# Substitutions in a minibinder against prefoldin subunit 5

The site on *Triparma* prefoldin subunit 5 posed a mixed chemical problem. It combined an exposed strand edge, with backbone groups available for hydrogen bonding, and helices on which hydrophobic side chains lay beside charged ones. All structures and binding outcomes described here were computed, not measured.

Target sequence: MGDMDLGTLSLEQLSQFKQQEENKLQTITSNYQQLKSAQARFISSRDTLSSYNPNFEGSSIMVPLTQSLYVPGLARDVKQVTVELGTGFYATKTVPEAVKFLQRKIDLVGKNADGLLQVVSMTRKNIEAIMMTMQGKMDEIREKRGAMMGSAN

Starting binder, 89 residues: MKSKKEKLKEVGKVLKEKIKAKKNEENPLVDYAADQFDDYVDDILEDEDINVENYVFVPADNEEELDPAEKFFRSLYKKIYEVLKKLNQ

Structure prediction before any mutation:
């Protein structure tokens, strides 16, 4: 809301601003939910990987741990996993390296989600301020109409 | 002469700035994407010896079905992969 003086705007302009802020609120809320969903997937991957038992050495297995995480099928590679870093790009890491990587992703996405939550709060406050200003202008119009009707004699 | 890691770090910084420039193109998750990309580059740089064989870039089955944001990020990760391959020569 910072530097905008709502009192200088017409009711029509305020209604347009309110609609813009409501559209923004919907978008940033959706983005927040996307980040929290990604965080939940990283957490699930980290927890699954932390409980992974390398005693399956010698077995030919391919275990999808999460949508983004697979373990090698060769026995000597049970302590290594393949992690999706970005769309289409993958890296092979040891289990300790992958856990550390996932923890960093969890922390980073959490920080960004907290930032979006703050923007959600500010956007809601902006909408409230716009609504209060609109109500004040509507009350002014009703006073003028009441005064006009009262002076019709 | 710049070391392998210094060259990778420089490329990573340039690509991170391309992500940040998308703020003006209505990419609402730009800060998240920039932070995640930066963390990825830092993760590679933590290895004492970068082994390019640990990395693979998998082409999309149908590039025409990718939305513009996905195409953009795939191109950035592909560039990092190409730098890794060159540094291994």
């Amino acid at each position: 809301m910072g530097d905008m003086d709502l009192g200088t705007l017409s009711l029509e302009q305020l209604s347009q601003f309110k609609q813009q802020e409501e559209n923004k609120l919907q978008t940033i809320t959706s983005n927040y939910q996307q980040l929290k969903s990604a965080q939940a997937r990283f957490i699930s991957s980290r927890d699954t990987l932390s409980s992974y038992n390398p005693n399956f050495e010698g077995s030919s297995i391919m275990v999808p741990l999460t949508q983004s995480l697979y373990v090698p099928g060769l026995a000597r590679d049970v302590k290594q996993v393949t992690v999706e870093l970005g769309t289409g790009f993958y890296a092979t890491k040891t289990v300790p390296e992958a856990v550390k990587f996932l923890q960093r992703k969890i922390d980073l996405v959490g920080k960004n989600a907290d930032g979006l939550l703050q923007v959600v709060s500010m956007t809601r406050k902006n909408i409230e301020a716009i609504m209060m200003t609109m109500q004040g202008k509507m009350d002014e119009i009703r006073e003028k109409r009441g005064a006009m009707m009262g002076s019709a004699n | 002469m710049k070391s392998k890691k210094e060259k990778l770090k420089e490329v990573g910084k340039v690509l991170k700035e391309k992500i940040k420039a998308k703020k003006n193109e209505e990419n609402p998750l730009v800060d998240y994407a920039a932070d995640q990309f930066d963390d990825y580059v830092d993760d590679i740089l933590e290895d004492e010896d970068i082994n390019v064989e640990n990395y693979v870039f998998v082409p999309a089955d149908n590039e025409e079905e990718l939305d513009p944001a996905e195409k953009f990020f795939r191109s950035l990760y592909k560039k990092i992969y190409e730098v890794l391959k060159k540094l291994n020569q």

The binder's second helix lay along the target helices, its strand paired with target residues Gly88 to Thr92, and its third helix covered the target segment from Gly86 to Phe89. Every substitution was in the binder. Each mutant was compared with the parent sequence, meaning the best design up to that point.

## 1. Gln36Glu + Asn54Asp

Predicted binding was stronger, and this mutant became the parent sequence. In a shifted pose, position 36 lost its hydrogen bond to target Lys105 and position 54 its backbone bond to target Thr92. Added negative charge may have suited the nearby lysines and arginine, but salt bridges were also lost, so the contacts did not explain the gain.

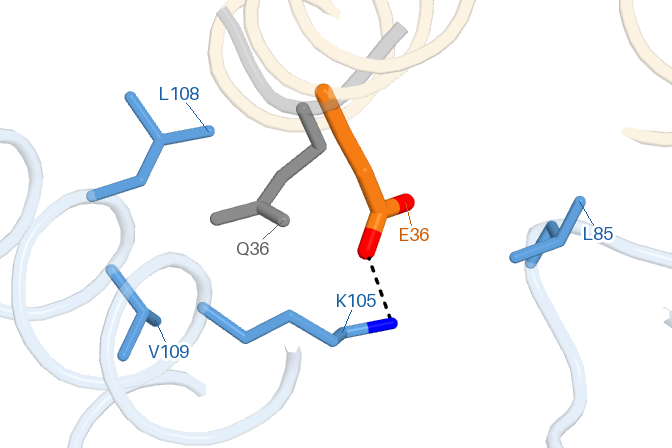
Gln36Glu near target Lys105 and Leu108, with the old side chain gray, the new one orange and target residues blue. The close-ups each come from a single predicted structure, whose polar contacts are dashed; the discussion ignores those that don't recur across predictions.

## 2. Glu70Asp + Arg74Leu

The prediction was essentially unchanged, and the parent sequence stayed. Asp70 formed a salt bridge with target Arg41, while Leu74 kept arginine's contact with target Thr87 and added Phe89. These new contacts brought no net advantage.

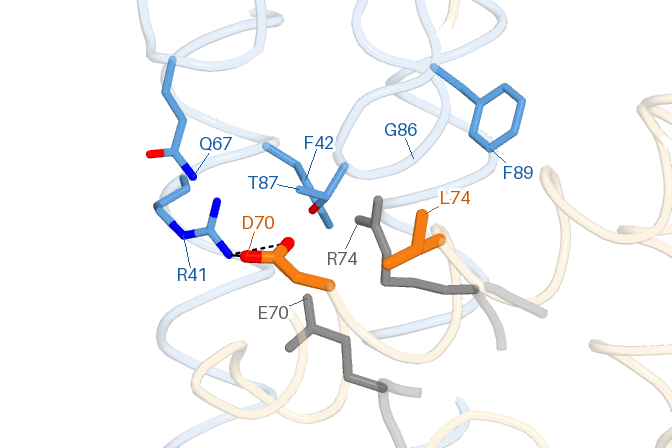
Glu70Asp + Arg74Leu near target Arg41, Thr87 and Phe89, with the old binder overlaid on the new pose.

## 3. Val56Ser + Glu70Phe

This mutant came out behind in the prediction. Ser56 retained the backbone hydrogen bond to target Tyr90, and Phe70 rested against target Thr87, which glutamate had only grazed. Serine favors strands less than valine does, a possible cost that the contacts did not reveal.

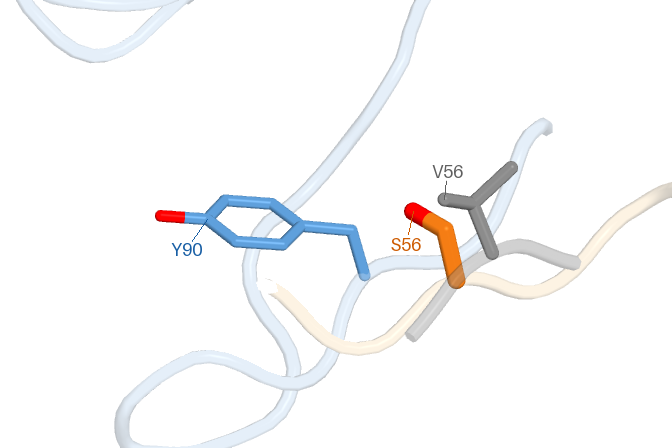
Val56Ser beside target Tyr90.

## 4. Leu29Asn + Tyr32Leu

Predicted binding was far weaker, and no reliable pose emerged. Leu29 had lain against target Leu35, and Tyr32 against target Asn112. A polar amide and a smaller side chain probably covered this helical surface poorly.

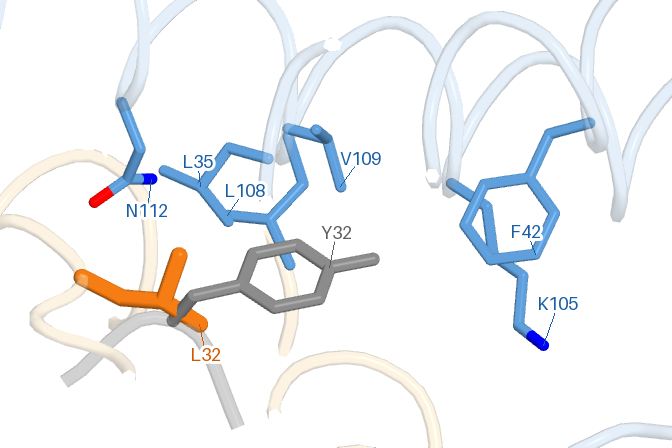
Tyr32Leu near target Leu35, Leu108, Val109 and Asn112.

## 5. Glu36Gln + Leu84Asn

The pair was computed to be strongly unfavorable. The restored Gln36 touched target Lys111 instead of Leu108, and binder Tyr40 left target Lys105. Neither residue at position 84 made steady target contact, so any harm from asparagine may have come through the binder's own hydrophobic packing.

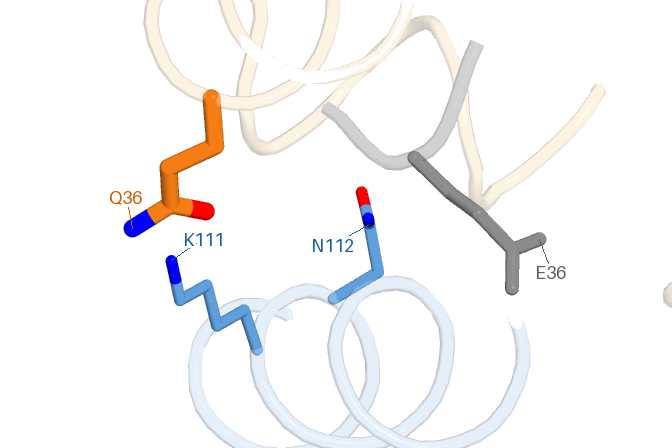
Glu36Gln near target Lys111 and Asn112, with the old binder overlaid on the new pose.

## 6. Asp31Glu + Phe73Ile

Predicted binding weakened. Glu31, like aspartate, only brushed target Asn112, while Ile73 gained contact with target Thr87. The pose shifted, and binder Tyr40 and Asp43 lost their packing against target Lys105 and Arg104, respectively. Phe73 may have supported the fold without steadily touching the target.

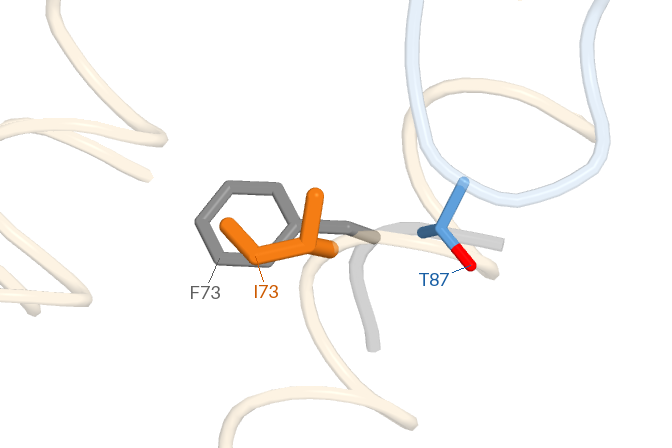
Phe73Ile beside target Thr87.

## 7. Tyr32Asp + Val58Thr

The prediction placed this mutant behind the parent sequence. Asp32 lost tyrosine's contact with target Asn112. Thr58 kept the backbone bond to target Gly88 but no longer packed against Tyr90. Both substitutions removed nonpolar surface, a plausible cause.

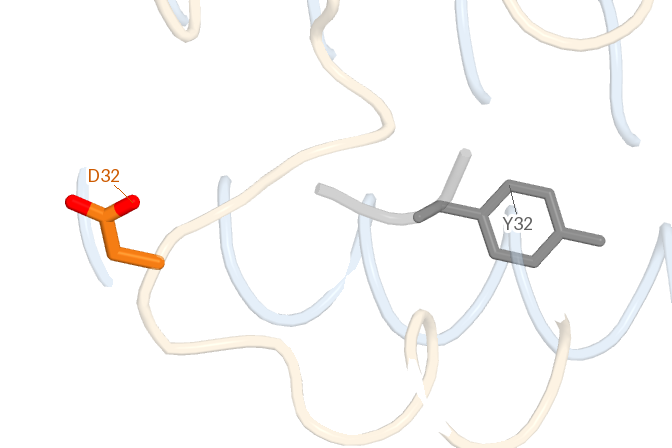
Tyr32Asp, with the old binder overlaid on the new pose and no target residue close enough to draw.

## 8. Leu29Asn + Tyr32Val

This combination fell far behind in the prediction and could not be placed with confidence. As in mutant 4, the residues that had met target Leu35 and Asn112 were both replaced. Mutant 7 had kept Leu29 and suffered less, hinting that the leucine mattered, although Leu29Asn was never tested alone.

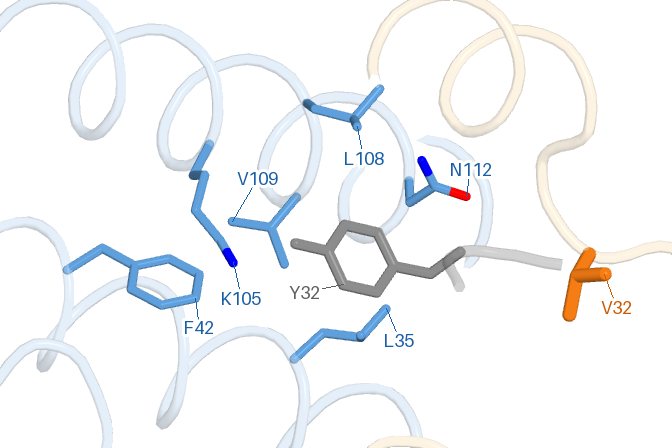
Tyr32Val overlaid on the earlier pose, near target Leu35, Val109 and Asn112.

## 9. Glu70Gln + Tyr81Leu

These substitutions were computed to be unfavorable. Gln70 lost glutamate's light contact with target Thr87, while Leu81 still met target Phe89. The pose moved, loosening the second helix's packing against target Arg104 and Lys105. Either the lost charge or the lost ring could have contributed.

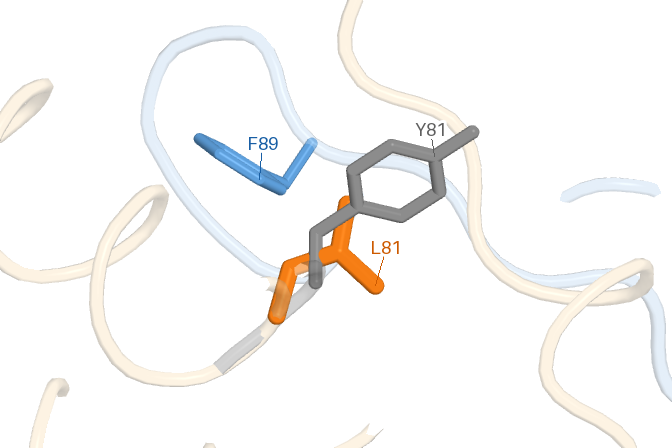
Tyr81Leu beside target Phe89.

## 10. Val58Ile + Leu84Ile

Predicted binding stayed about level, and neither substitution was kept. Ile58 preserved valine's backbone bond to target Gly88 and its packing against Tyr90, as expected of another β-branched hydrophobic residue. Ile84 just reached target Phe89.

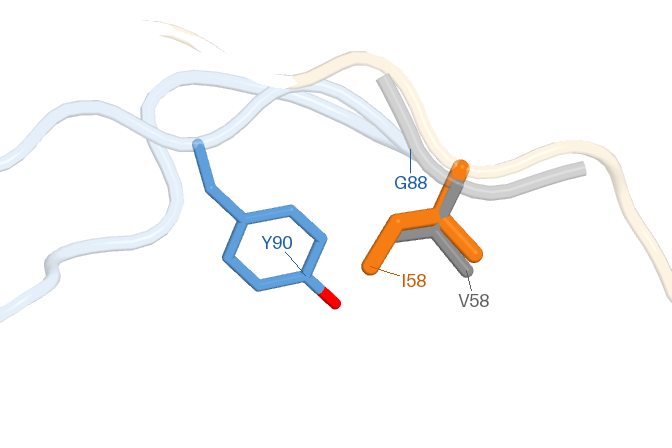
Val58Ile beside target Gly88 and Tyr90.

## 11. Glu36Arg + Ile80Tyr

Binding was predicted to be weaker. Arg36 skimmed target Thr87, Lys105 and Leu108, and position 80 remained without steady target contact. The pose shifted, trading packing for salt bridges at target Arg104 and Lys105. A positive charge probably suited this basic patch poorly.

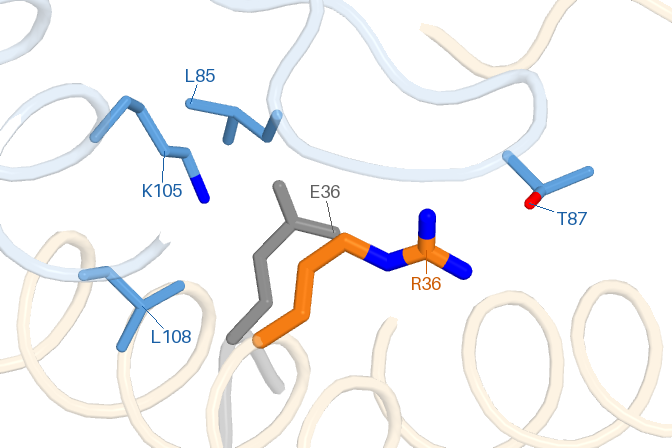
Glu36Arg near target Thr87, Lys105 and Leu108.

## 12. Asp39Glu + Asp43Ser

The mutant came out behind in the prediction. Glu39 gained a salt bridge to target Arg104, while Ser43 exchanged aspartate's packing against Arg104 for a hydrogen bond to target Lys93. Removing a carboxylate near these basic residues may have outweighed the gains.

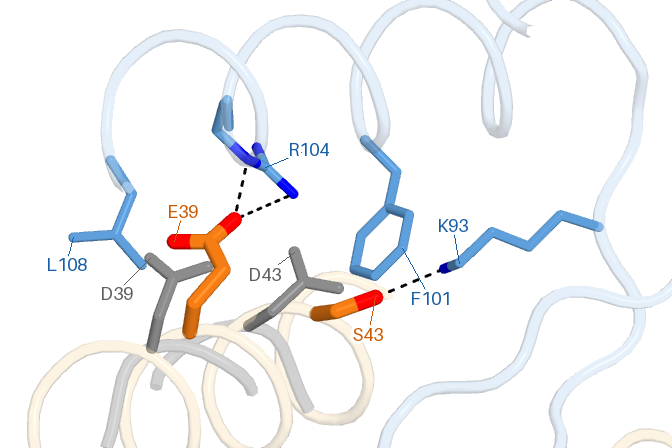
Asp39Glu + Asp43Ser near target Lys93, Phe101 and Arg104.

## 13. Glu70Leu + Phe73Thr

Predicted binding dropped sharply, leaving no dependable pose. In the parent sequence, Glu70 had only grazed target Thr87 and Phe73 had made no steady target contact. As in mutant 6, losing the phenylalanine may have disturbed the binder's internal packing.

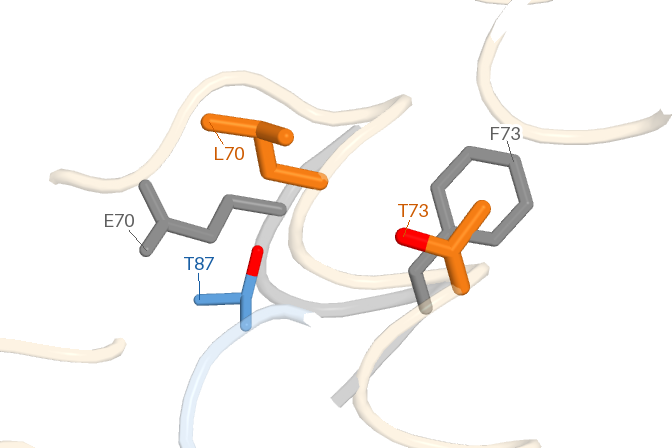
Glu70Leu + Phe73Thr near target Thr87.

## 14. Tyr40Ser + Leu84Ile

Predicted binding was much stronger, and this mutant became the parent sequence. Tyr40 had leaned on target Lys105, whereas Ser40 nestled against target Leu85 and hydrogen-bonded to its backbone. Binder Ile44 now packed against target Leu85 and Phe89, suggesting that the smaller residue allowed a closer fit. Ile84 again only brushed Phe89 and had brought no gain alongside Val58Ile, so serine was the likelier cause, although it was not tested alone.

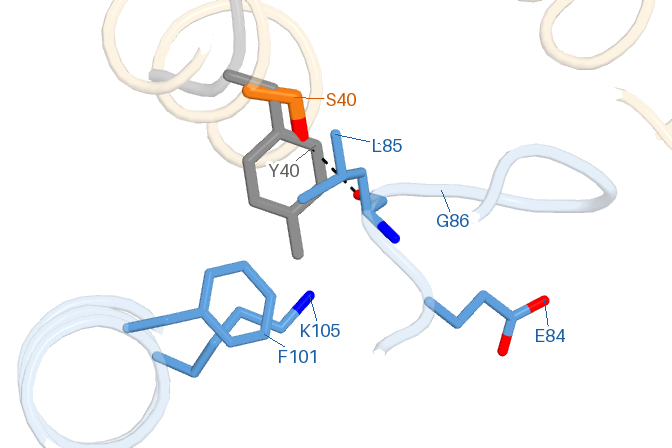
Tyr40Ser near target Leu85, Gly86, Phe101 and Lys105.

## 15. Asn27Glu + Asp67Pro

The pair was computed to be highly unfavorable, and the pose became uncertain. Both positions lay in loops, with Asn27 lightly touching target Asn31 and Asp67 making no steady target contact. Proline may have distorted its loop, but the contacts offered no explanation.

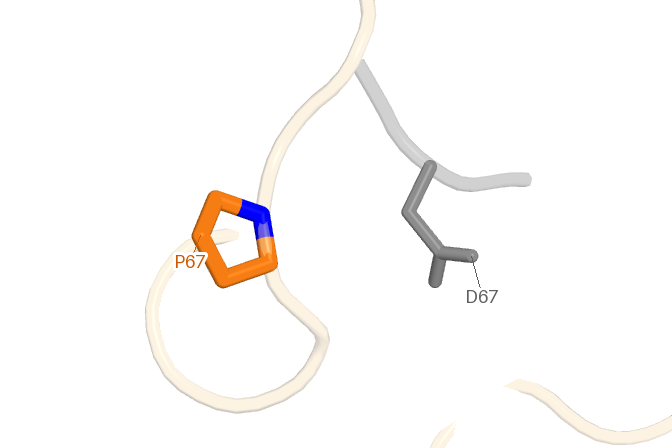
Asp67Pro overlaid on the earlier pose, with no target residue close enough to draw.

## 16. Asp31Asn + Lys79Glu

This mutant drew level in the prediction and was not adopted. Position 31 still grazed target Asn112, and position 79 stayed clear of the target. Binder Asp47 no longer sat near the like charge of target Glu97, without evident benefit.

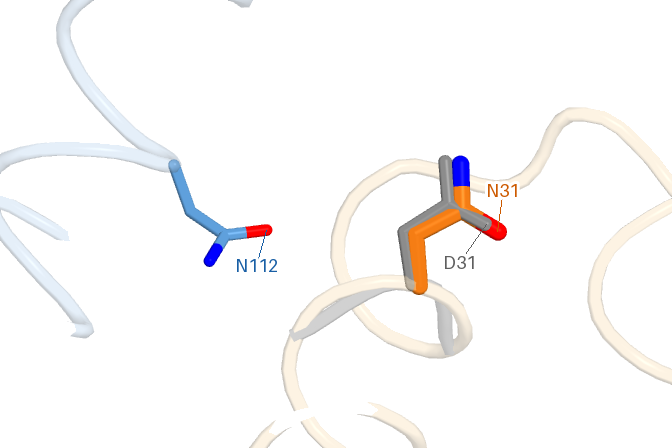
Asp31Asn beside target Asn112.

## 17. Asp35Leu + Tyr77Asn

Much weaker binding was predicted. Leu35 in the binder kept aspartate's contact with target Leu108 but could not hydrogen-bond to Asn112. Tyr77 had covered target Gly86, Thr87 and Phe89, whereas Asn77 packed only against Phe89 and bonded to the Thr87 backbone. Binder Leu29 also left target Leu35, so both helices appeared less well seated.

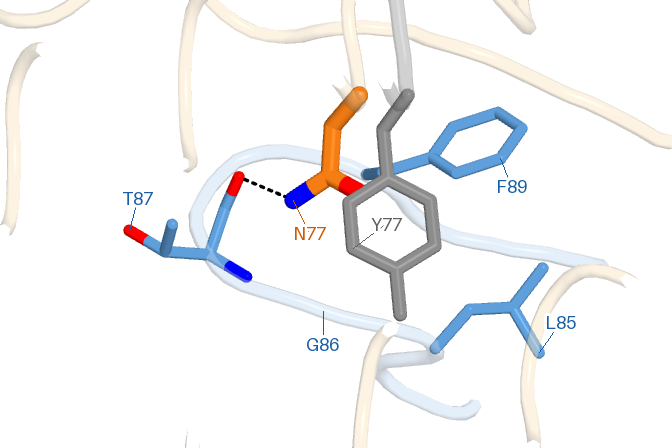
Tyr77Asn near target Gly86, Thr87 and Phe89.

## 18. Gly12Leu + Ala33Met

Predicted binding was about the same, and the parent sequence was retained. Neither helical position made steady target contact before or after, and the added bulk appeared to be tolerated.

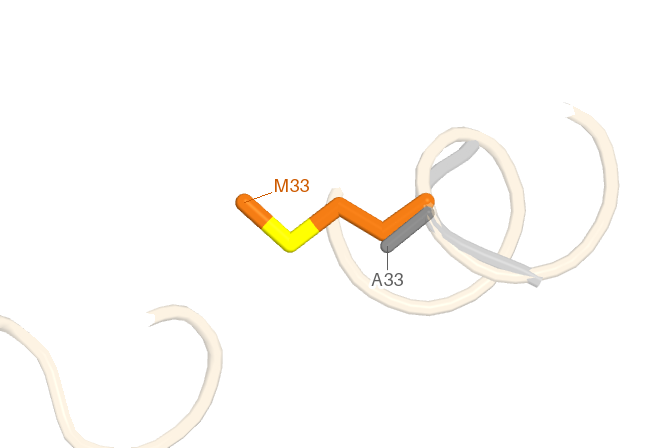
Ala33Met, with no target residue close enough to draw.

## What the predictions favored

The best design was mutant 14, which carried Gln36Glu + Tyr40Ser + Asn54Asp + Leu84Ile. It came out far ahead of the starting binder in the prediction, with a confidently modelled interface.

Final binder: MKSKKEKLKEVGKVLKEKIKAKKNEENPLVDYAADEFDDSVDDILEDEDINVEDYVFVPADNEEELDPAEKFFRSLYKKIYEVIKKLNQ

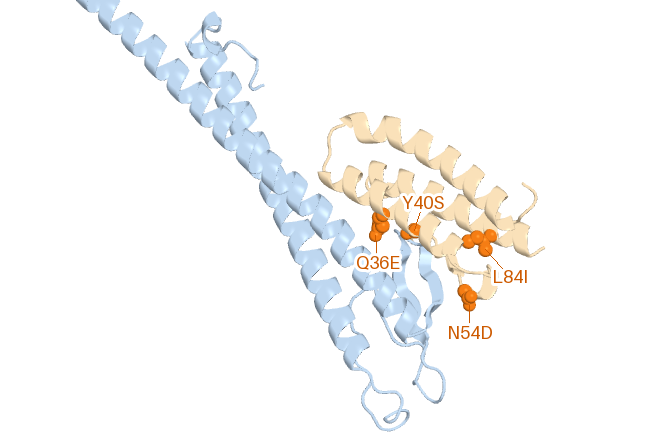
The final complex, with the target pale blue, the binder pale orange and side chains that differ from the start as orange spheres.

Because substitutions came in pairs, preferences at single positions remained inferences. Along the second helix, the predictions favored hydrophobic cover from Leu29 and Tyr32 over target Leu35, with Asp35 hydrogen-bonded to target Asn112. They favored carboxylates facing the basic patch: in the final model, Glu36 paired with target Lys105, Asp39 with Arg104, and Asp43 with Lys93 and Arg104. A small hydroxyl residue at position 40 suited the backbone of target Leu85, with hydrophobic Ile44 packed alongside.

Binder residues 54, 56 and 58 paired through the backbone with target Thr92, Tyr90 and Gly88, and β-branched hydrophobic side chains appeared to suit 56 and 58. Aromatic Tyr55, Phe57, Tyr77 and Tyr81 surrounded target Phe89, while Glu70 and Arg74 hydrogen-bonded to target Thr87.

The predictions disfavored mutants with polar residues at binder positions 29, 56, 58 or 84, smaller replacements for the rings at 32, 73, 77 or 81, loss of negative charge at 35, 36, 43 or 70, or proline at 67.